The target is a DUF2283 domain-containing protein from Arthrobacter.

Target sequence: MKLRVKMSRGDGAAYVNVRGGDVEDSLELSPPRGGPLEVVADVDAAGRLLGLELIGDAERALTMLREPGFWQELADGEGAAGEPFAADLRRIGATLIEAGPDAVFVLRYGD

Starting nanobody, numbered sequentially along the chain: DVQLVESGGGLVQPGGSLRLSCAASGDTKRIHVMGWYRQAPGKQRELVATIRVKGHKYYADSVKGRFTISRDNAKNTVYLQMNSLRPEDTAVYYCNARKLLEGGDMEDYWGQGTLVTVSS

The predicted pose of the binder on its target:
Amino acid sequence: MKLRVKMSRGDGAAYVNVRGGDVEDSLELSPPRGGPLEVVADVDAAGRLLGLELIGDAERALTMLREPGFWQELADGEGAAGEPFAADLRRIGATLIEAGPDAVFVLRYGD
Amino acid sequence: DVQLVESGGGLVQPGGSLRLSCAASGDTKRIHVMGWYRQAPGKQRELVATIRVKGHKYYADSVKGRFTISRDNAKNTVYLQMNSLRPEDTAVYYCNARKLLEGGDMEDYWGQGTLVTVSS
């Protein structure tokens, strides 16, 4: 699996692209310990995860995104637990475990 | 494609207020977040505030309680109300808009910037 992550200039935000589509809602999630200051999930009308924005410390966010535990903790946290997209978060974490240390991130920077 | 035009910058004394505006035009479909960044001389550009299409807002710790971001959806315009300004707020303020594209890609658009100077 390849996670596509776009970094804003100045380390303000990182956006993880999961799938394309129209954003129906944006949901604030509880970040894991010591992570970015704010985590927001963009979801479509079916409740599927389109992308995840990590705001406040983009470099730290990149480190945490590589940790399968980050995804599990996020999925179990306030804002995500019981929502359809929690399954998407858990699937990403499980895929990172399966891929192991060779998981690949595609990084892009803003203009 | 998307053009962003900022206005409202200027010279203000400490403790004063300014309101910045950013009007988006062109192909504005699928813009899902707009916001403000600032860059002081000799520093990196930093995130100040964002607002999502559904109203969720973010503020940097350094501006919480003093700045308010808002959006007029009918005008595709985002505002930054800046109160209790400090010399440390002196910077060029840039408007940003983000589009989520088909295929899961994302594009950033930037304005030209508007200068805010907070000085006695």

Nothing here is measured in a lab: every structure and outcome is a computed prediction.

Does swapping binder tyrosine 58 to valine give the target a stronger partner than the starting design, our first reference?

Result: No, a weaker one is predicted, and the swap is dropped. In the reference, Tyr58 of CDR2 rests against target Glu38 and Ile55. Valine may be too short to reach them, but the mutant cannot be placed reliably on the target, so its contacts are unknown.

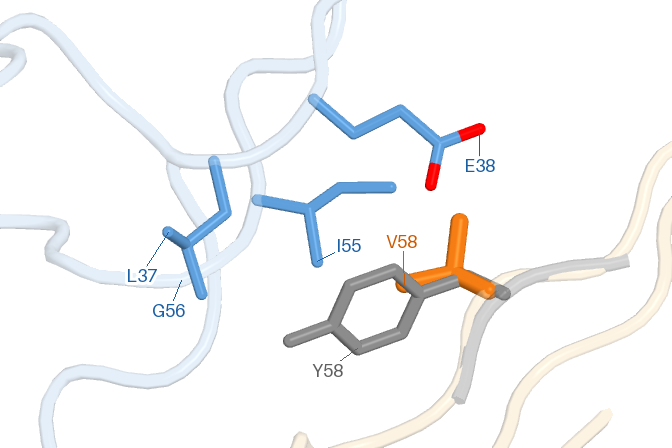
Tyrosine 58 (gray) to valine (orange), overlaid on the earlier pose, with target Glu38 and Ile55 in blue. The close-ups each come from a single predicted structure, whose polar contacts are dashed; the text counts only contacts that most of the models share.

If the reference acquires histidine 32 to phenylalanine, which way does binding move?

Result: Upward, the prediction says, and this mutant becomes the reference. His32 in CDR1 touches only target Val23, whereas Phe32 also lies against Tyr15 and Asp42. The larger, nonpolar ring probably fills this patch of the target's strands better. Elsewhere, binder Leu100 gains contact with target Gly20, and binder Arg45 forms a salt bridge with target Asp111.

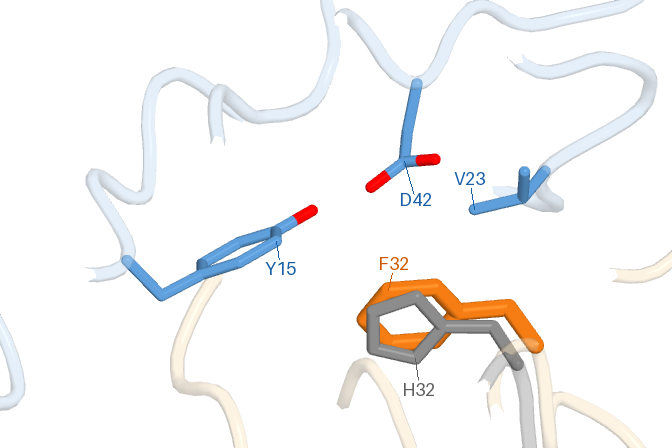
Histidine 32 to phenylalanine, with target Tyr15, Val23 and Asp42.

How does binding shift if the binder takes on leucine 100 to tryptophan and glycine 103 to glutamine?

Result: It is predicted to weaken, so neither CDR3 swap is kept. Leu100 sits against target Gly20 and Gly21, while Trp100 spreads over Tyr15, Asn17, Gly20 and Leu50. Gly103 grazes target Arg4, and Gln103 finds no lasting partner. The contacts do not explain the decline, but they show that a wider footprint need not be a better one.

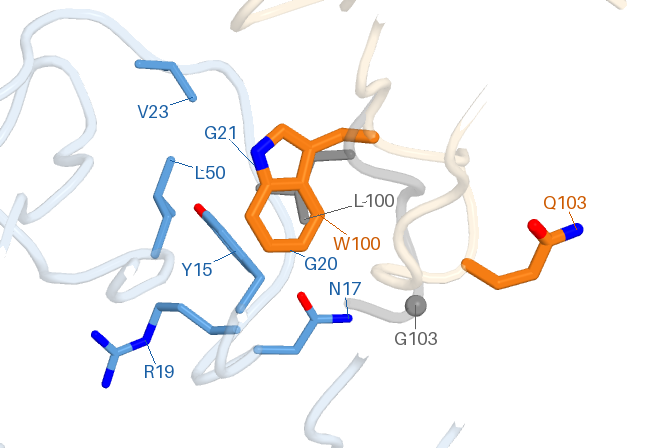
Leucine 100 to tryptophan and glycine 103 to glutamine, with target Tyr15, Asn17, Gly20, Gly21 and Leu50.

Does lysine 54 to glycine leave binding unchanged?

Result: Yes, predicted binding is about the same, and the reference stays. Lys54 in CDR2 lies along target Glu24 and Asp25, forming a salt bridge with Glu24. Gly54 only brushes Asp25 and Ser26, and the recently gained contacts of binder Arg45 and Leu100 disappear. The lysine's bridge seems to add little, as is common for charge pairs exposed to water.

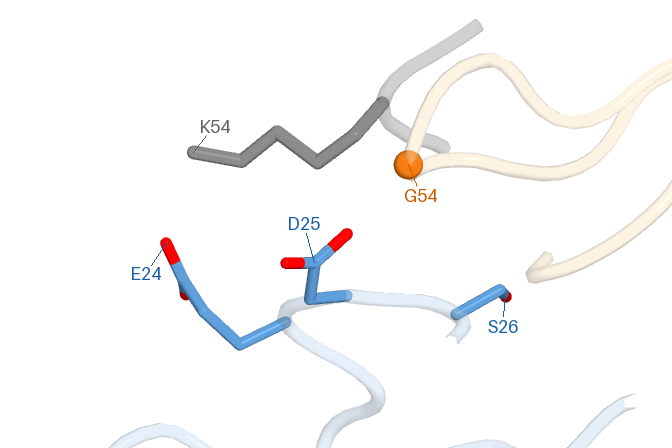
Lysine 54 to glycine, with target Glu24, Asp25 and Ser26.

Does arginine 52 to asparagine compromise recognition of the target?

Result: No, modelled recognition is essentially unaffected, and the reference stands. Arg52 in CDR2 leans on target Ser26 and Val40 and forms salt bridges with Asp42 and Glu53. Asn52 instead hydrogen-bonds to Glu53 and touches Ile55, and the binder shifts. Its Phe32 moves from target Val23 and Asp42 to Glu53, its Val33 meets target Ala13, and its Lys54 trades packing against target Glu24 for a hydrogen bond to the Ser26 backbone. This rearrangement may offset the lost bridges.

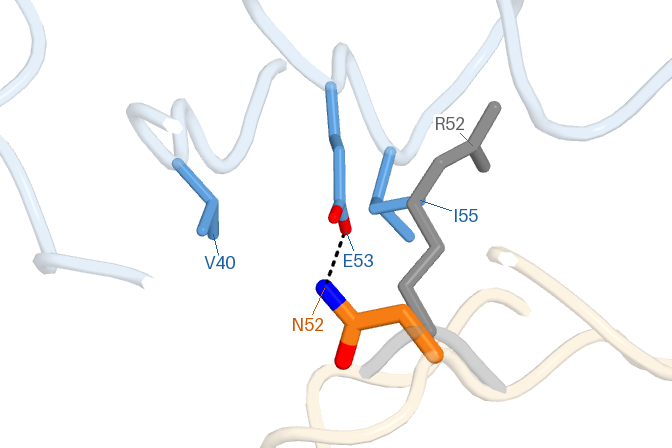
Arginine 52 to asparagine, with the old binder overlaid on the new pose beside target Val40, Glu53 and Ile55.

Do arginine 52 to tyrosine and glycine 104 to serine give the target a stronger partner than the reference?

Result: No, a far weaker one is predicted, and both swaps are discarded. The reference pairs Arg52 with target Asp42 and Glu53, while the backbone of Gly104 in CDR3 hydrogen-bonds to target Asn17. The mutant has no dependable placement. A bulky, neutral ring plausibly suits the acidic pair poorly, though the serine may share the blame.

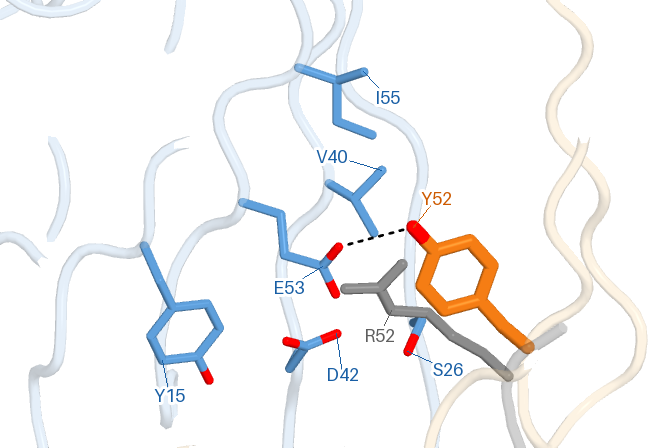
Arginine 52 to tyrosine, with target Ser26, Val40, Asp42 and Glu53.

Suppose the reference acquires valine 53 to leucine: in which direction does binding move?

Result: Probably nowhere; the prediction stays flat, and the swap is not kept. Val53 in CDR2 nestles against target Val23, which the longer Leu53 only skims. Nearby, binder Lys54 loses its packing against target Glu24. The extra carbon appears to buy nothing.

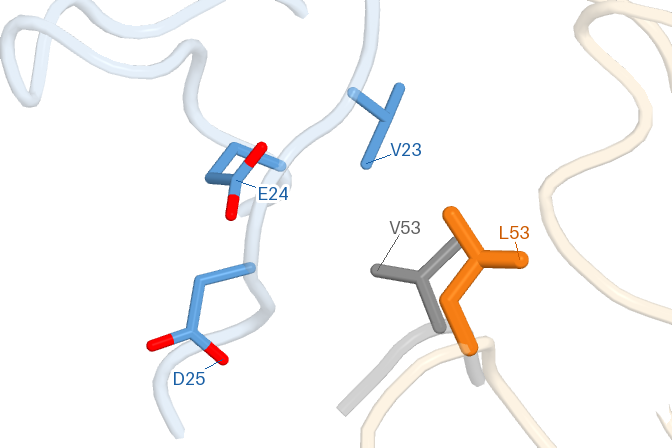
Valine 53 to leucine, with target Val23, Glu24 and Asp25.

How does binding respond to arginine 30 to glycine together with histidine 56 to arginine?

Result: It is not expected to shift, and the reference remains. In CDR1, Gly30 gives up the salt bridge from Arg30 to target Asp22. In CDR2, His56 hydrogen-bonds to target Glu38, whereas Arg56 pairs with Glu28, touches Val40 and hydrogen-bonds to the Ser26 backbone. A gain may cancel a loss, or neither swap may matter much.

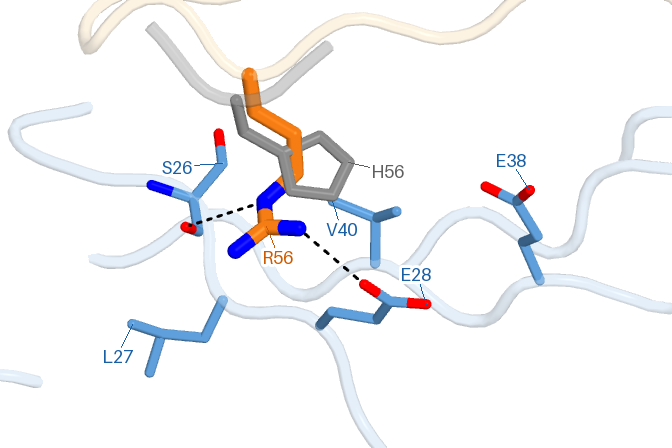
Histidine 56 to arginine, with target Ser26, Glu28, Glu38 and Val40.

Does arginine 52 to leucine leave binding as it is?

Result: No, predicted binding falls sharply, and Arg52 stays. The mutant settles into no trustworthy pose. Leucine offers target Asp42 and Glu53 neither arginine's charge nor asparagine's hydrogen bonding. Since asparagine is tolerated, this single swap suggests that the acidic patch needs a suitably shaped polar partner, though not necessarily a charged one.

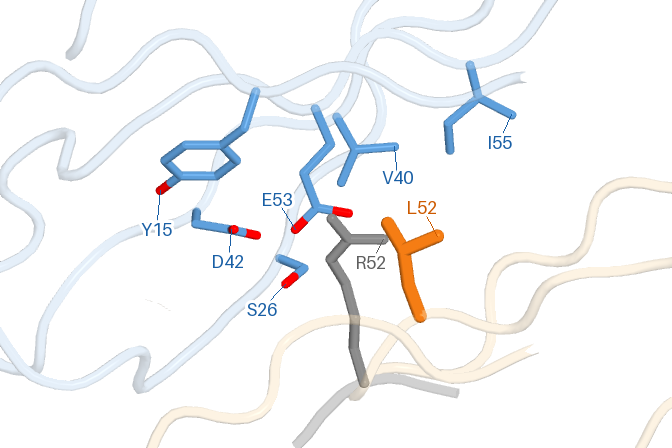
Arginine 52 to leucine, with target Ser26, Val40, Asp42 and Glu53.

Do arginine 52 to lysine and glycine 104 to glutamine compromise recognition?

Result: Yes, severely in the prediction, so both are dropped. Lys52 keeps the bridges to target Asp42 and Glu53 and the contact with Val40, losing only Ser26. Gln104 exchanges glycine's hydrogen bond to target Asn17 for bonds to Arg4 and the Val18 backbone. These contacts do not account for so large a fall, and neither swap is tested alone.

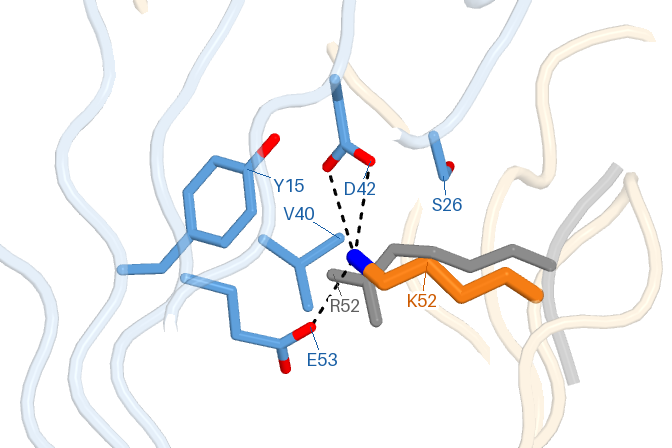
Arginine 52 to lysine, with target Ser26, Val40, Asp42 and Glu53.

Is a mutant with lysine 54 to leucine and arginine 98 to lysine a stronger partner than the reference?

Result: No, it is computed to be far weaker and is set aside. In the reference, Lys54 pairs with target Glu24, and Arg98 in CDR3 with target Glu53. The mutant's position is too uncertain to read contacts from. Because position 54 tolerates glycine, suspicion falls on the shorter reach of Lys98, but a greasy leucine beside target Glu24 and Asp25 could also be costly.

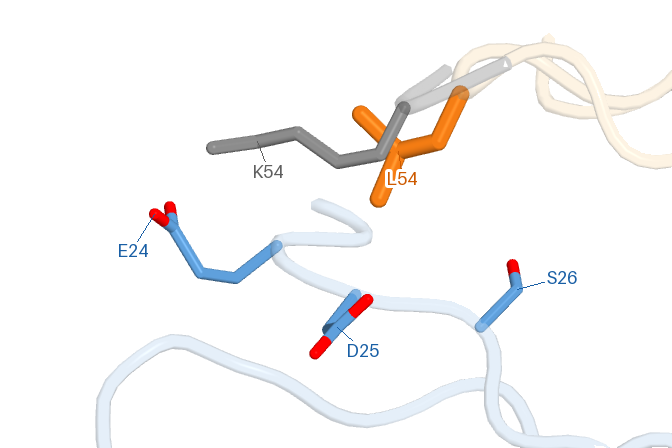
Lysine 54 to leucine, with target Glu24, Asp25 and Ser26.

If the reference acquires leucine 100 to asparagine and glycine 103 to tryptophan, where does binding go?

Result: It is predicted to stay level, and the reference is retained. Where Leu100 rests on target Gly20 and Gly21, Asn100 hydrogen-bonds to the backbone of Arg19 and Gly21. This target loop seems to accept polar contact in place of packing. Trp103, for all its size, only grazes target Gly20.

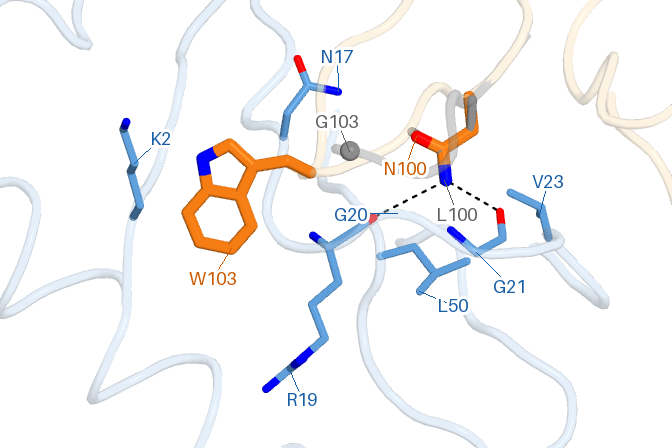
Leucine 100 to asparagine and glycine 103 to tryptophan, with target Arg19, Gly20 and Gly21.

How does binding shift with arginine 30 to lysine and aspartate 105 to glutamate?

Result: Hardly at all, as modelled, and neither swap is carried forward. Lys30 preserves the salt bridge to target Asp22. Asp105 in CDR3 bridges to target Arg4 and Arg108, while the longer Glu105 makes only glancing contact with Arg4 and Asn17. The aspartate's bridges appear dispensable in this setting.

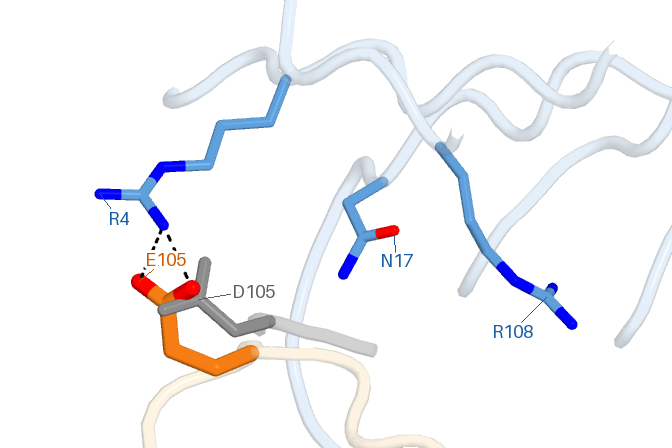
Aspartate 105 to glutamate, with target Arg4, Asn17 and Arg108.

Do leucine 100 to asparagine and glycine 103 to aspartate leave binding unchanged?

Result: Yes, the prediction is about the same, so the reference holds. Asn100 again replaces leucine's packing with a hydrogen bond to the backbone of target Gly21. Gly103 lies at the edge of target Arg4, yet Asp103 finds no stable contact in this mutant, so its charge apparently goes unused.

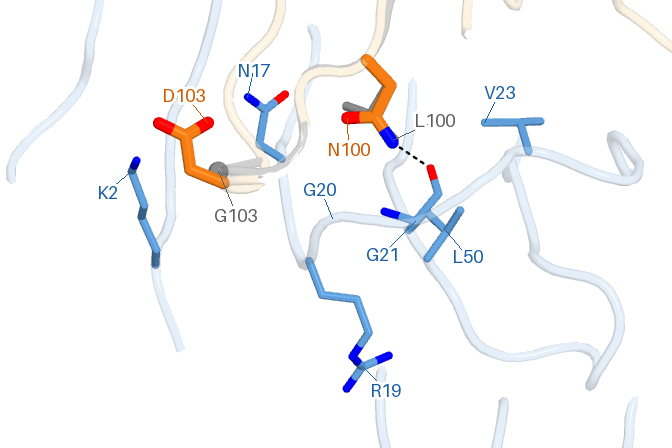
Leucine 100 to asparagine and glycine 103 to aspartate, with target Arg19, Gly20 and Gly21.

Do histidine 56 to tyrosine and glycine 104 to alanine compromise recognition?

Result: No, predicted recognition improves, and this mutant becomes the reference. Tyr56 keeps histidine's hydrogen bond to target Glu38 and adds packing against Glu28 and Val40. Ala104 trades the backbone bond to target Asn17 for close contact with Asn17, Val18 and Arg19. Binder Asp105 also gains a bridge to target Lys6. Added packing is a plausible cause, though neither swap can be credited alone. The bridge from binder Arg45 to target Asp111 vanishes, as it does in several neutral mutants, so it probably matters little.

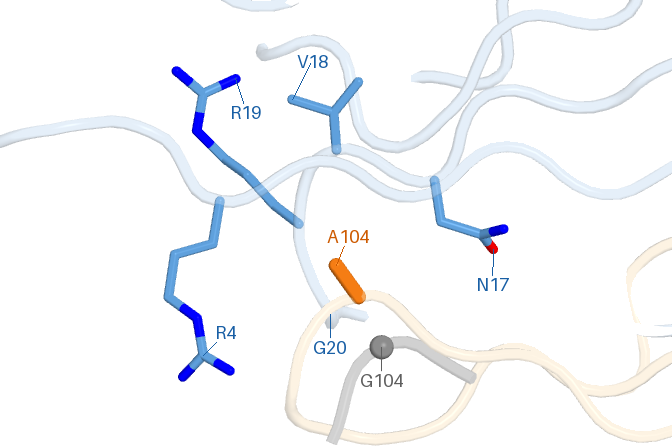
Glycine 104 to alanine, with target Asn17, Val18 and Arg19.

Do tyrosine 58 to arginine and glycine 103 to aspartate give the target a stronger partner than this reference?

Result: Yes, a stronger one is predicted, and both swaps are kept. Arg58 loses tyrosine's contact with target Glu38 but still lies against Ile55 and hydrogen-bonds to the Asp11 backbone, a reach that valine presumably lacks. Binder framework residue Leu47 gains a backbone-to-backbone hydrogen bond with target Gly10. Asp103 replaces a faint touch on target Gly20 with a salt bridge to Arg4. The same aspartate finds no partner in the earlier mutant, so its role seems to depend on its neighbors, and its share of the gain is unknown.

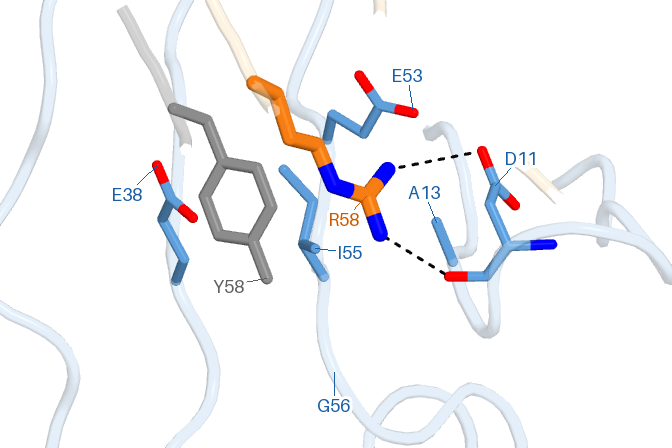
Tyrosine 58 to arginine, with target Asp11, Glu38 and Ile55.

This mutant is the best design overall, carrying Phe32, Tyr56, Arg58, Asp103 and Ala104. It is predicted to bind far better than the start, with moderate confidence in the modelled interface.

Final sequence: DVQLVESGGGLVQPGGSLRLSCAASGDTKRIFVMGWYRQAPGKQRELVATIRVKGYKRYADSVKGRFTISRDNAKNTVYLQMNSLRPEDTAVYYCNARKLLEDADMEDYWGQGTLVTVSS

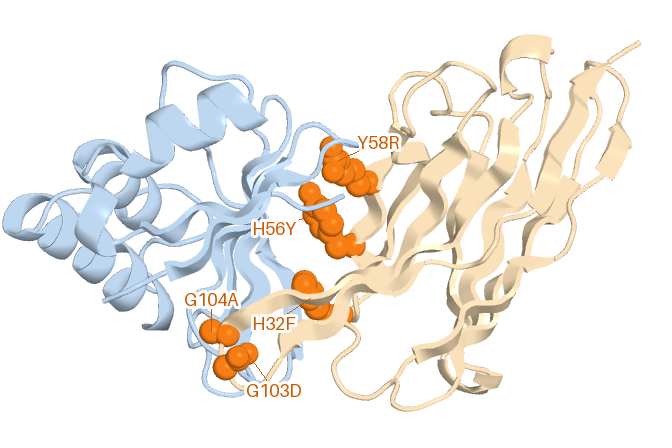
The final complex, with the target pale blue, the binder pale orange and side chains that differ from the start as orange spheres.

The predictions favor a binder that meets the target's acidic strands with arginines: Arg52 against target Asp42 and Glu53, and Arg98 against Glu53 and the loop residue Asp11. Beside them, they favor a nonpolar ring at position 32 over target Tyr15 and Val23, the only gain traced to a single swap. Tyrosine at 56 with a small alanine at 104 is favored as a pair, as is a long arginine at 58 with an aspartate at 103 facing target Arg4. Binder Tyr37 and Leu47 hold the target's Gly10–Asp11 loop, and Met106 covers target Lys6 and Tyr15, though none of these is varied.

Binder positions 30, 53 and 105 look more forgiving, while 54 accepts glycine and 100 accepts asparagine. The predictions disfavor leucine at 52 and valine at 58. They also disfavor, with the blame unresolved, tyrosine or lysine at 52 alongside a polar side chain at 104, Leu54 with Lys98, and Trp100 with Gln103. Keeping a charge or adding bulk is not enough in these models; each side chain seems to need the shape and reach that suit its patch of the target.